User: How does a nanobody hold on to a surface where oily side chains lie among charged and polar ones, spread over helices and loops? The target is an AlpA family transcriptional regulator from Pseudomonadota.

Target sequence: MHQFDKLPDSAFVRQAQLLGSVLPFSGTTLWRMVKEAKFPSPVKLGAGVTAWRVGTVRAWLREREASAQKVVVGVDS

Starting nanobody: QLQLVESGGGLVQAGGSMRLSCAASRNVHFDLVGWHRQAPGKQRELVAKILFKLTSYADSVKGRFTISRDNTKNTVYLQMNSLKVEDTAVYYCAASDIFDLKHYWGQGTQVTVSS

The two are predicted to dock like this:
């Protein structure tokens, strides 16, 4: 999490960098979510390298948090 | 299905400290978990929230309150320091799944800060 927070949006992270420090789920869960369009698809950088753009992951996090908060706030009115 | 149970509330003198616990019936790894409070005659307000390692706080409690999570116990904590009479409220734990957006509330725990 701390290392990820310092990366620029233009950087790339691979599966190992995402799991355990940014996202709390297994590799199997990560790929299931990608297949189900619940997490952004990676890009292929050539030579068999698959990675996610940091900015894309950050946007996903912000959008999920905002949506989850929005449904909670409406209950009190 | 998720049940949330708050505990740790009670009476405390101004300047004191108190720790609230929100015990969840399952892990809340994928939930946005928040503490909200409602004082008599006022609207319920968000106090603090946590998603993964991301935390945020209402301006009125920054520097005094800390939200944390123990995933081995399925419990989210609110450490409240330097308490003020204005912090008197019923404190509620809420959780919202970030994928299906189902949300749940606890029944609340009373915090009373006396001068």
């Amino acid at each position: 999490m701390h290392q990820f927070d310092k990366l620029p949006d233009s950087a790339f992270v691979r599966q190992a960098q995402l799991l355990g420090s940014v996202l709390p789920f297994s590799g199997t869960t990560l790929w299931r979510m990608v297949k189900e369009a619940k997490f952004p698809s990676p890009v292929k950088l050539g030579a068999g390298v698959t990675a996610w753009r940091v900015g894309t992951v950050r946007a996903w996090l912000r959008e999920r948090e905002a949506s989850a908060q929005k449904v909670v706030v409406g209950v009190d009115s | 299905q998720l049940q949330l149970v708050e505990s740790g509330g009670g009476l405390v003198q101004a300047g004191g400290s108190m720790r609230l616990s929100c015990a969840a019936s399952r892990n809340v790894h994928f939930d946005l978990v928040g503490w909200h409070r409602q004082a008599p005659g006022k609207q319920r307000e968000l106090v603090a929230k946590i998603l993964f390692k991301l935390t945020s706080y209402a301006d009125s409690v920054k520097g005094r309150f800390t939200i944390s999570r123990d995933n081995t116990k399925n419990t989210v904590y609110l450490q409240m320091n330097s308490l003020k009479v204005e912090d008197t409220a019923v404190y509620y734990c809420a959780a919202s799944d970030i994928f299906d957006l189902k949300h749940y509330w606890g029944q609340g725990t009373q915090v009373t800060v006396s001068s």

Model: It has to cover nonpolar surface without stranding polar groups away from water or a partner. Every structure and binding outcome here is computed, and none is measured. Numbering runs sequentially along each chain, rather than by an antibody scheme. Each step edits the parent, meaning the best binder so far.

User: The binder's Phe52, in CDR2, rests on target Leu23, Pro24, Trp60 and Leu61. Its Leu54 has no steady partner, and its Leu101, in CDR3, meets target Ser67, Ala68 and Val71. How would Phe52→Thr + Leu54→Met + Leu101→Tyr fare?

Model: Likely far worse than the parent. The variant has no reliable placement on the target. Losing the ring at 52 or crowding position 101 could be responsible, but the three edits cannot be separated here.

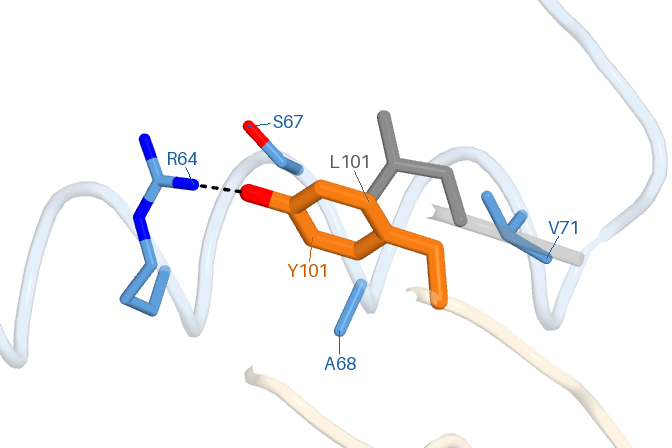
Leu101→Tyr, with the old side chain gray, the new one orange, and target Arg64, Ser67, Ala68 and Val71 blue. Only one of the repeated predictions is pictured each time, with dashes for its possible hydrogen bonds; the text goes by what most predictions agree on, which may be fewer bonds.

User: Binder Lys49, in CDR2, forms a salt bridge with target Glu65. What does Lys49→Tyr do to binding strength?

Model: Predicted binding strength decreases, and the binding geometry becomes uncertain. A stiff, bulky ring may be unable to reach the glutamate as a flexible polar side chain can.

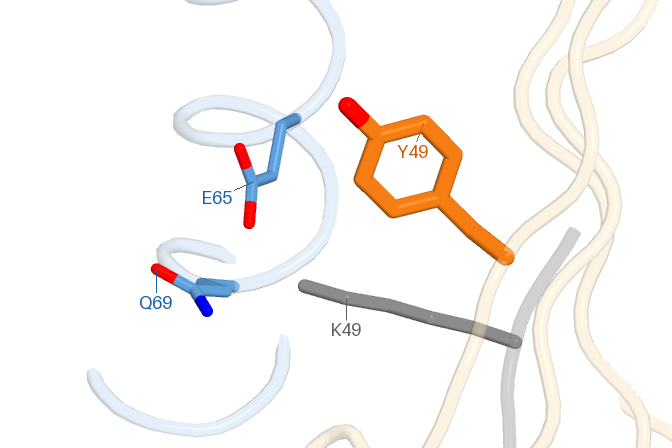
Lys49→Tyr beside target Glu65 and Gln69.

User: Binder Leu32, in CDR1, touches target Glu65, Ala68 and Gln69. Binder Ser96, in CDR3, sits against Ala68 and hydrogen-bonds to its backbone, while Leu101 covers target Ser67, Ala68 and Val71. Does Leu32→Asn + Ser96→Leu + Leu101→Ile weaken binding?

Model: Yes, the predicted loss is large, and no dependable complex emerges. All three edits face one helical stretch, and leucine lacks serine's hydrogen-bonding hydroxyl, but no single edit can be blamed.

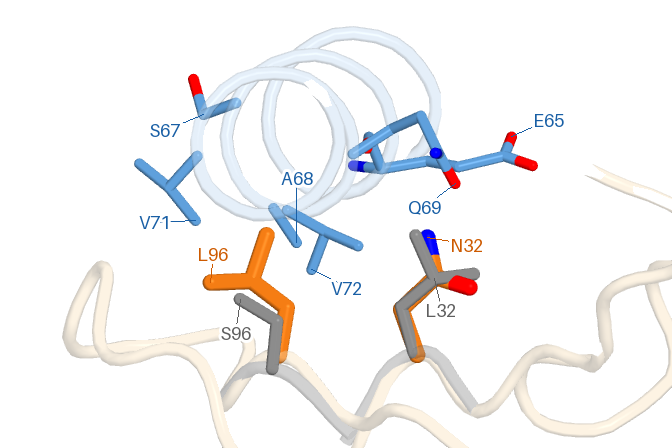
Ser96→Leu and Leu32→Asn, laid onto the parent's pose, near target Glu65, Ala68 and Gln69.

User: Binder Ile98, in CDR3, lies against target Arg64 and makes a backbone hydrogen bond with it. Is Ile98→Asp an upgrade?

Model: No, a steep predicted downgrade, with no trustworthy pose. An acid beside arginine sounds attractive, but arginine also has a hydrocarbon stem, which isoleucine probably suits better.

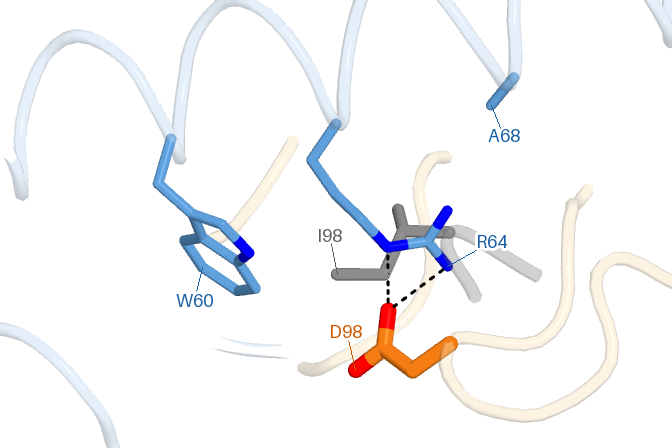
Ile98→Asp near target Trp60, Arg64 and Ala68.

User: Binder Lys49 pairs with target Glu65, Ile98 with target Arg64, and CDR3's His103 touches target Val71. Were the binder to carry Lys49→Tyr + Ile98→Trp + His103→Met, how would it fare?

Model: Likely far worse than the parent, with contacts too uncertain to describe. Tyr49 is already unfavorable alone, and tryptophan's bulk may add to the trouble. The starting design remains the parent.

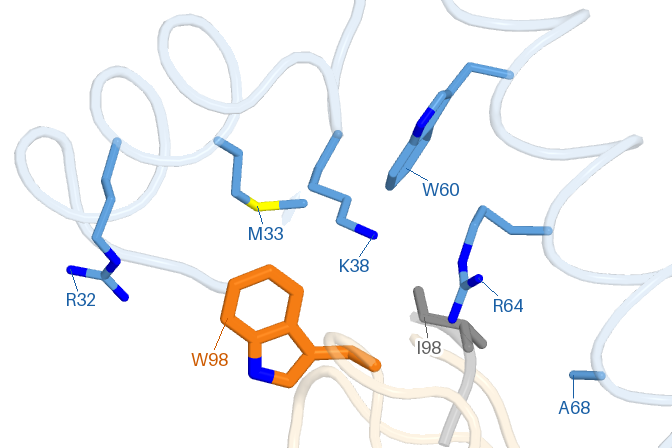
Ile98→Trp among target Met33, Lys38, Trp60 and Arg64.

User: Binder Asp97, in CDR3, only grazes target Ala68. What is the impact of Asp97→Asn?

Model: Predicted binding strength increases, and Asn97 is carried forward. It still only brushes Ala68, but elsewhere binder Phe52 gains target Phe25, binder Ile98 reaches target Trp60, and binder Lys53 hydrogen-bonds to the backbone of target Gly20. Removing the charge may help indirectly, by letting the loops settle differently.

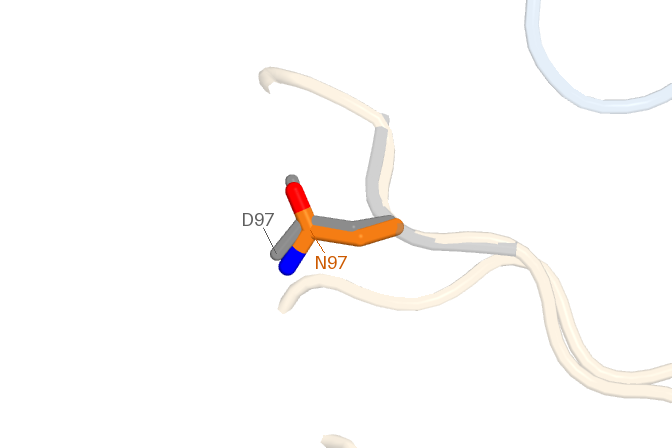
Asp97→Asn, with no target residue near enough to draw.

User: Binder His103 now touches both Val71 and Val72 of the target. Does His103→Thr weaken binding?

Model: Yes, it is predicted to. Thr103 keeps only Val72, so it may be too small to span both valines. Binder Phe30 gains target Pro24, but the bond to target Gly20 goes, as does binder Phe99's contact with target Lys38.

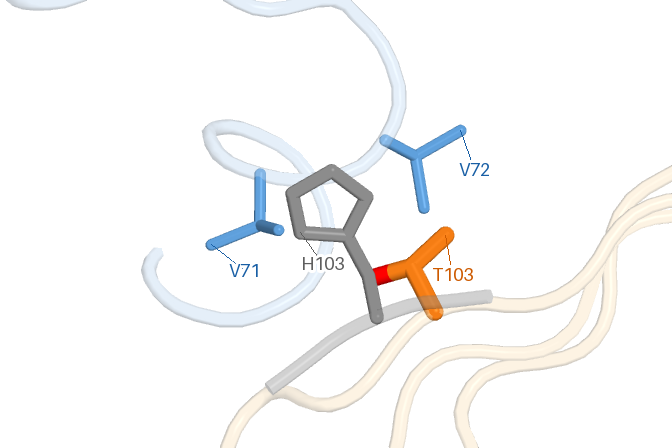
His103→Thr beside target Val71 and Val72.

User: Binder Leu101 lies across target Ser67, Ala68 and Val71. Is Leu101→Ser an upgrade?

Model: No, a predicted downgrade. Serine scarcely reaches Ser67 and Val71, although binder His29 picks up target Pro24. The small polar group probably leaves bare the helix surface that leucine covers.

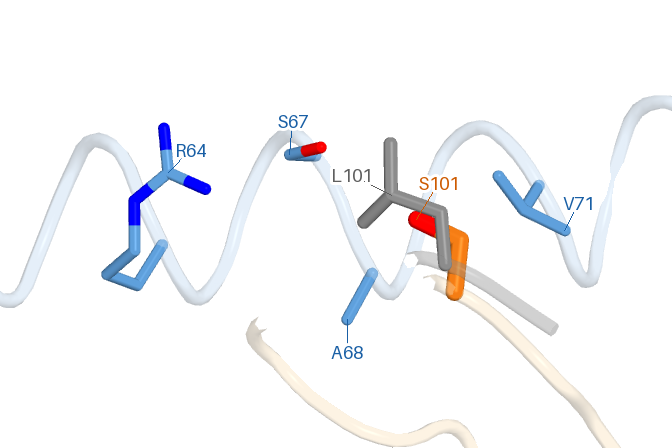
Leu101→Ser facing target Arg64, Ser67, Ala68 and Val71.

User: Binder His29, in CDR1, has no lasting contact in the parent. How would His29→Asp compare?

Model: Likely on par with the parent, so His29 stays. Aspartate finds no steady partner either, which may be why the added charge matters little.

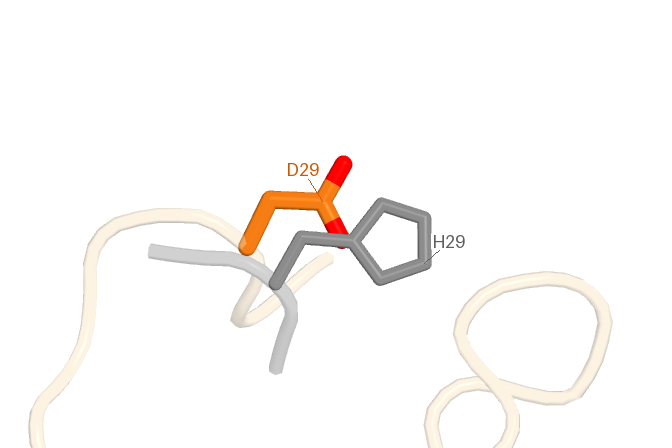
His29→Asp, with no target residue close enough to show.

User: Back at binder His103, against target Val71 and Val72, how does His103→Glu affect binding strength?

Model: Computed binding strength decreases. Glutamate still touches both valines, so the cost may come from placing a charge against nonpolar surface. Elsewhere, binder Lys49 gains a hydrogen bond and packing with target Gln69, while binder Phe52 loses target Phe25 and binder Lys53 loses target Gly20.

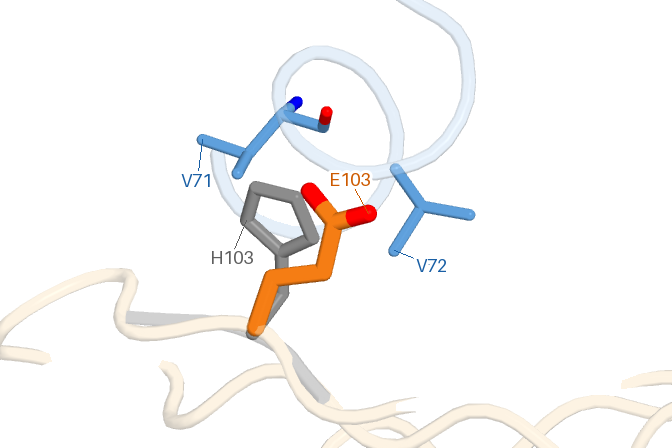
His103→Glu against target Val71 and Val72.

User: In the binder's CDR2, Lys49 pairs with target Glu65, Lys53 bonds to the target's Gly20 backbone, and Leu54 now touches target Leu61. Does Lys49→Gln + Lys53→His + Leu54→Met weaken binding?

Model: No, it is predicted to strengthen it, and all three edits join Asn97 in the parent. Gln49 hydrogen-bonds to target Glu65 and Gln69, His53 meets target His2 and hydrogen-bonds to Asp5, and Met54 spans target Leu61 and Glu65. Binder Leu32 gives up Glu65, and Phe52 gives up target Phe25. The salt bridge appears replaceable in this setting, though the credit belongs to the set.

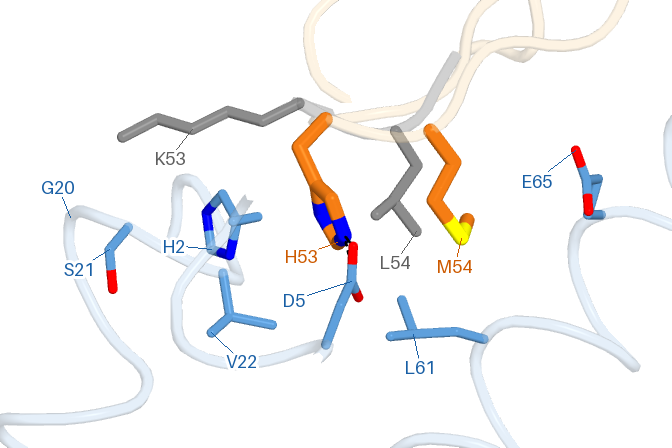
Lys53→His and Leu54→Met near target His2, Asp5, Gly20, Leu61 and Glu65.

User: Binder His53 touches target His2 and hydrogen-bonds to target Asp5. Is His53→Ile an upgrade?

Model: No, a downgrade in the predictions. Isoleucine retains His2 but cannot donate a side-chain hydrogen bond to Asp5, suggesting that packing alone is not enough here.

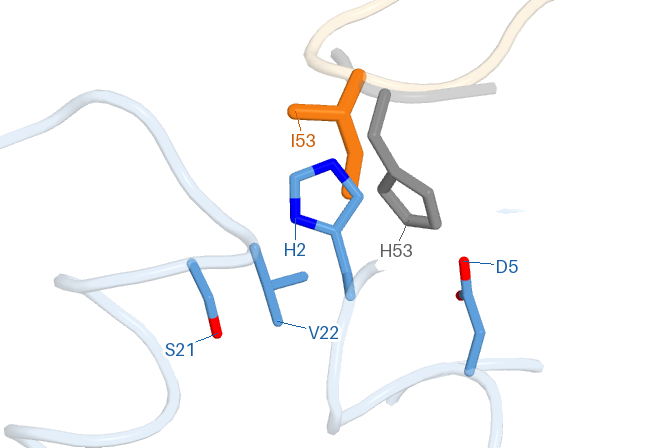
His53→Ile beside target His2, Asp5, Ser21 and Val22.

User: Binder Leu51, in CDR2, leans on target Glu65. How would a binder with Leu51→Arg fare?

Model: Likely far worse than the parent. Arginine keeps that contact and adds a salt bridge to Glu65, but the pose shifts. Binder Phe30 trades target Phe25 for Ser21 and Leu23, binder Gln49 loses its bond to target Gln69, and binder Phe52 leaves Leu23. Accommodating the longer side chain seems to cost more than the charge pair returns.

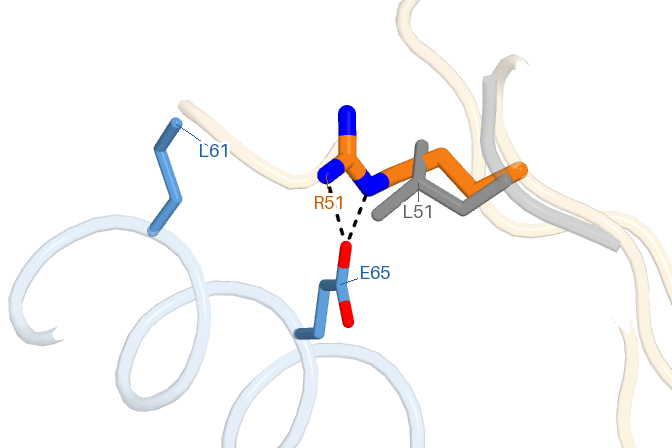
Leu51→Arg near target Leu61 and Glu65, with the old binder laid onto the new pose.

User: In this parent, Phe52 covers target Leu23, Pro24 and Leu61. What is the impact of Phe52→Arg?

Model: Modelled binding strength decreases. Arginine instead forms a salt bridge with target Asp5 and a hydrogen bond to the target's Ser21 backbone. CDR1 contacts rearrange, and binder His53 and Met54 lose target His2 and Leu61, respectively. The new polar links probably cannot repay the lost hydrophobic packing.

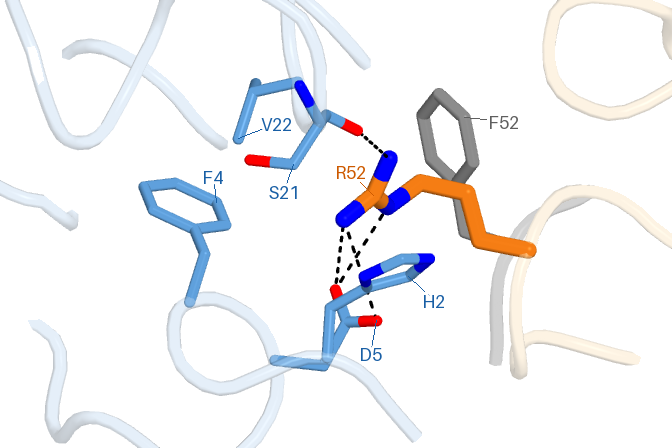
Phe52→Arg near target His2, Asp5 and Ser21, with the old binder laid onto the new pose.

User: Binder Leu101 still rests on target Ser67, Ala68 and Val71. Does Leu101→Asp weaken binding?

Model: Yes, it is expected to, severely. Aspartate makes only glancing contact with Val71. It is both shorter and charged, probably a poor match for this uncharged patch.

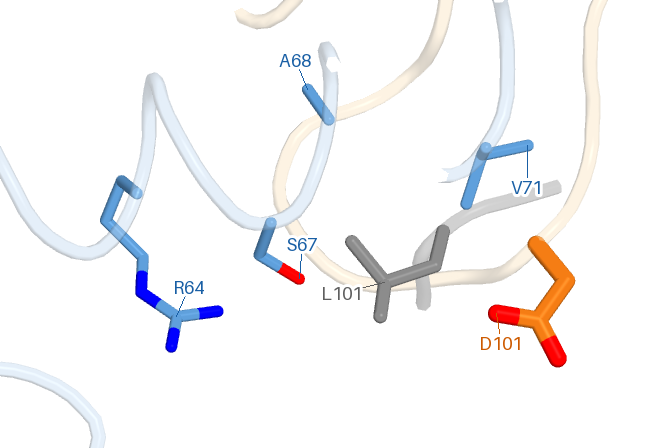
Leu101→Asp opposite target Arg64, Ser67, Ala68 and Val71.

User: For that same leucine and its three partners, is Leu101→Val an upgrade?

Model: No, a large predicted downgrade. Valine still touches target Ser67 and Val71, though not Ala68, and binder Phe99 gains target Arg64. Leucine's reach and shape may matter as well as its oiliness, but these modest contact changes do not explain the size of the drop.

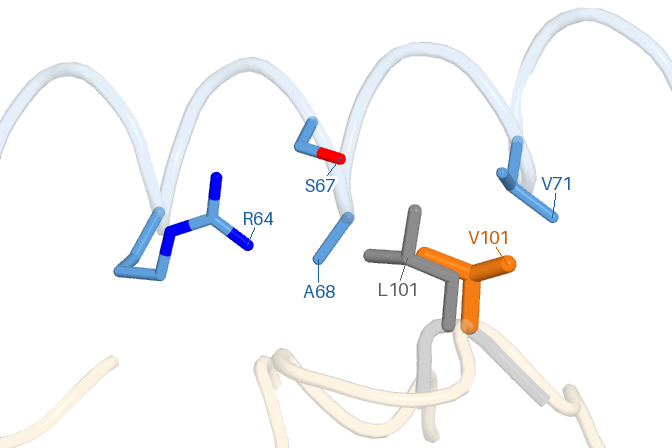
Leu101→Val alongside target Arg64, Ser67, Ala68 and Val71.

User: Binder Phe99, in CDR3, nestles among target Met33, Lys38 and Trp60. Were it edited as Phe99→Asn, how would the binder do?

Model: Likely far worse than the parent, with no convincing bound arrangement. A small amide presumably cannot replace a broad ring against methionine, tryptophan and the stem of lysine.

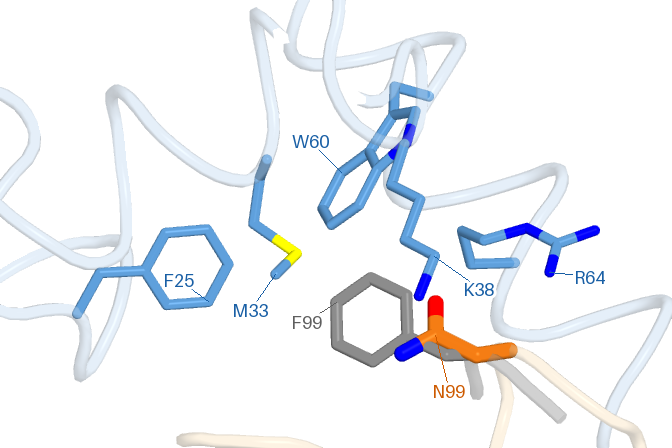
Phe99→Asn, laid onto the parent's pose, among target Phe25, Met33, Lys38 and Trp60.

User: Binder His53 still contacts target His2 and bonds to target Asp5. What does His53→Tyr do to binding strength?

Model: Predicted binding strength increases, and Tyr53 is kept. It preserves the hydrogen bond to Asp5 while lying against target His2, Phe4, Asp5 and Val22, although binder Leu101 loses target Ala68. Tyrosine seems to combine the donor that isoleucine lacks with more packing surface than histidine offers.

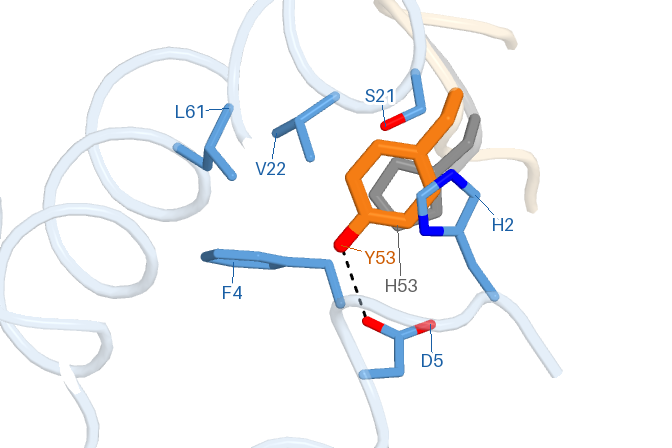
His53→Tyr among target His2, Phe4, Asp5 and Val22.

User: Which design comes out best overall?

Model: The one carrying Lys49→Gln + Lys53→Tyr + Leu54→Met + Asp97→Asn. It is predicted to bind far better than the start, with a confidently modelled interface.

Final sequence: QLQLVESGGGLVQAGGSMRLSCAASRNVHFDLVGWHRQAPGKQRELVAQILFYMTSYADSVKGRFTISRDNTKNTVYLQMNSLKVEDTAVYYCAASNIFDLKHYWGQGTQVTVSS

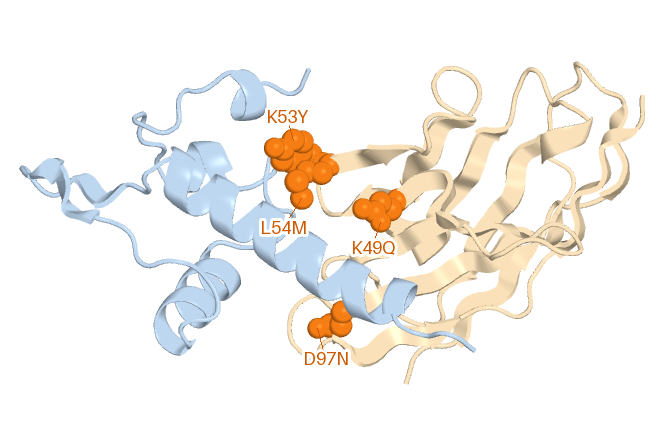
The whole final complex, with the target pale blue, the binder pale orange, and side chains that differ from the start as orange spheres.

User: What does this target want from a binder?

Model: The predictions favor three aromatic anchors on the binder. Phe52 covers target Leu23, Pro24, Trp60 and Leu61, and Phe99 meets target Met33, Lys38 and Trp60. Position 53 does best with a ring that also donates a hydrogen bond to target Asp5.

Along the target's helical stretch from Trp60 to Val72, they favor keeping the binder's aliphatic Leu51, Ile98 and Leu101, with His103 against the two valines. Hydrogen-bonding Gln49 and flexible Met54 are supported only as part of a combined edit, while neutral Asn97 helps with hardly any contact of its own. Binder Phe30, Leu32, Ser96 and framework Trp105 complete the interface, though none is tested alone.

The predictions argue against shrinking binder positions 99, 101 or 103, putting acids at 98, 101 or 103, or placing tyrosine at 49. They also disfavor arginine at 51 or 52, where a new salt bridge comes at the expense of existing packing.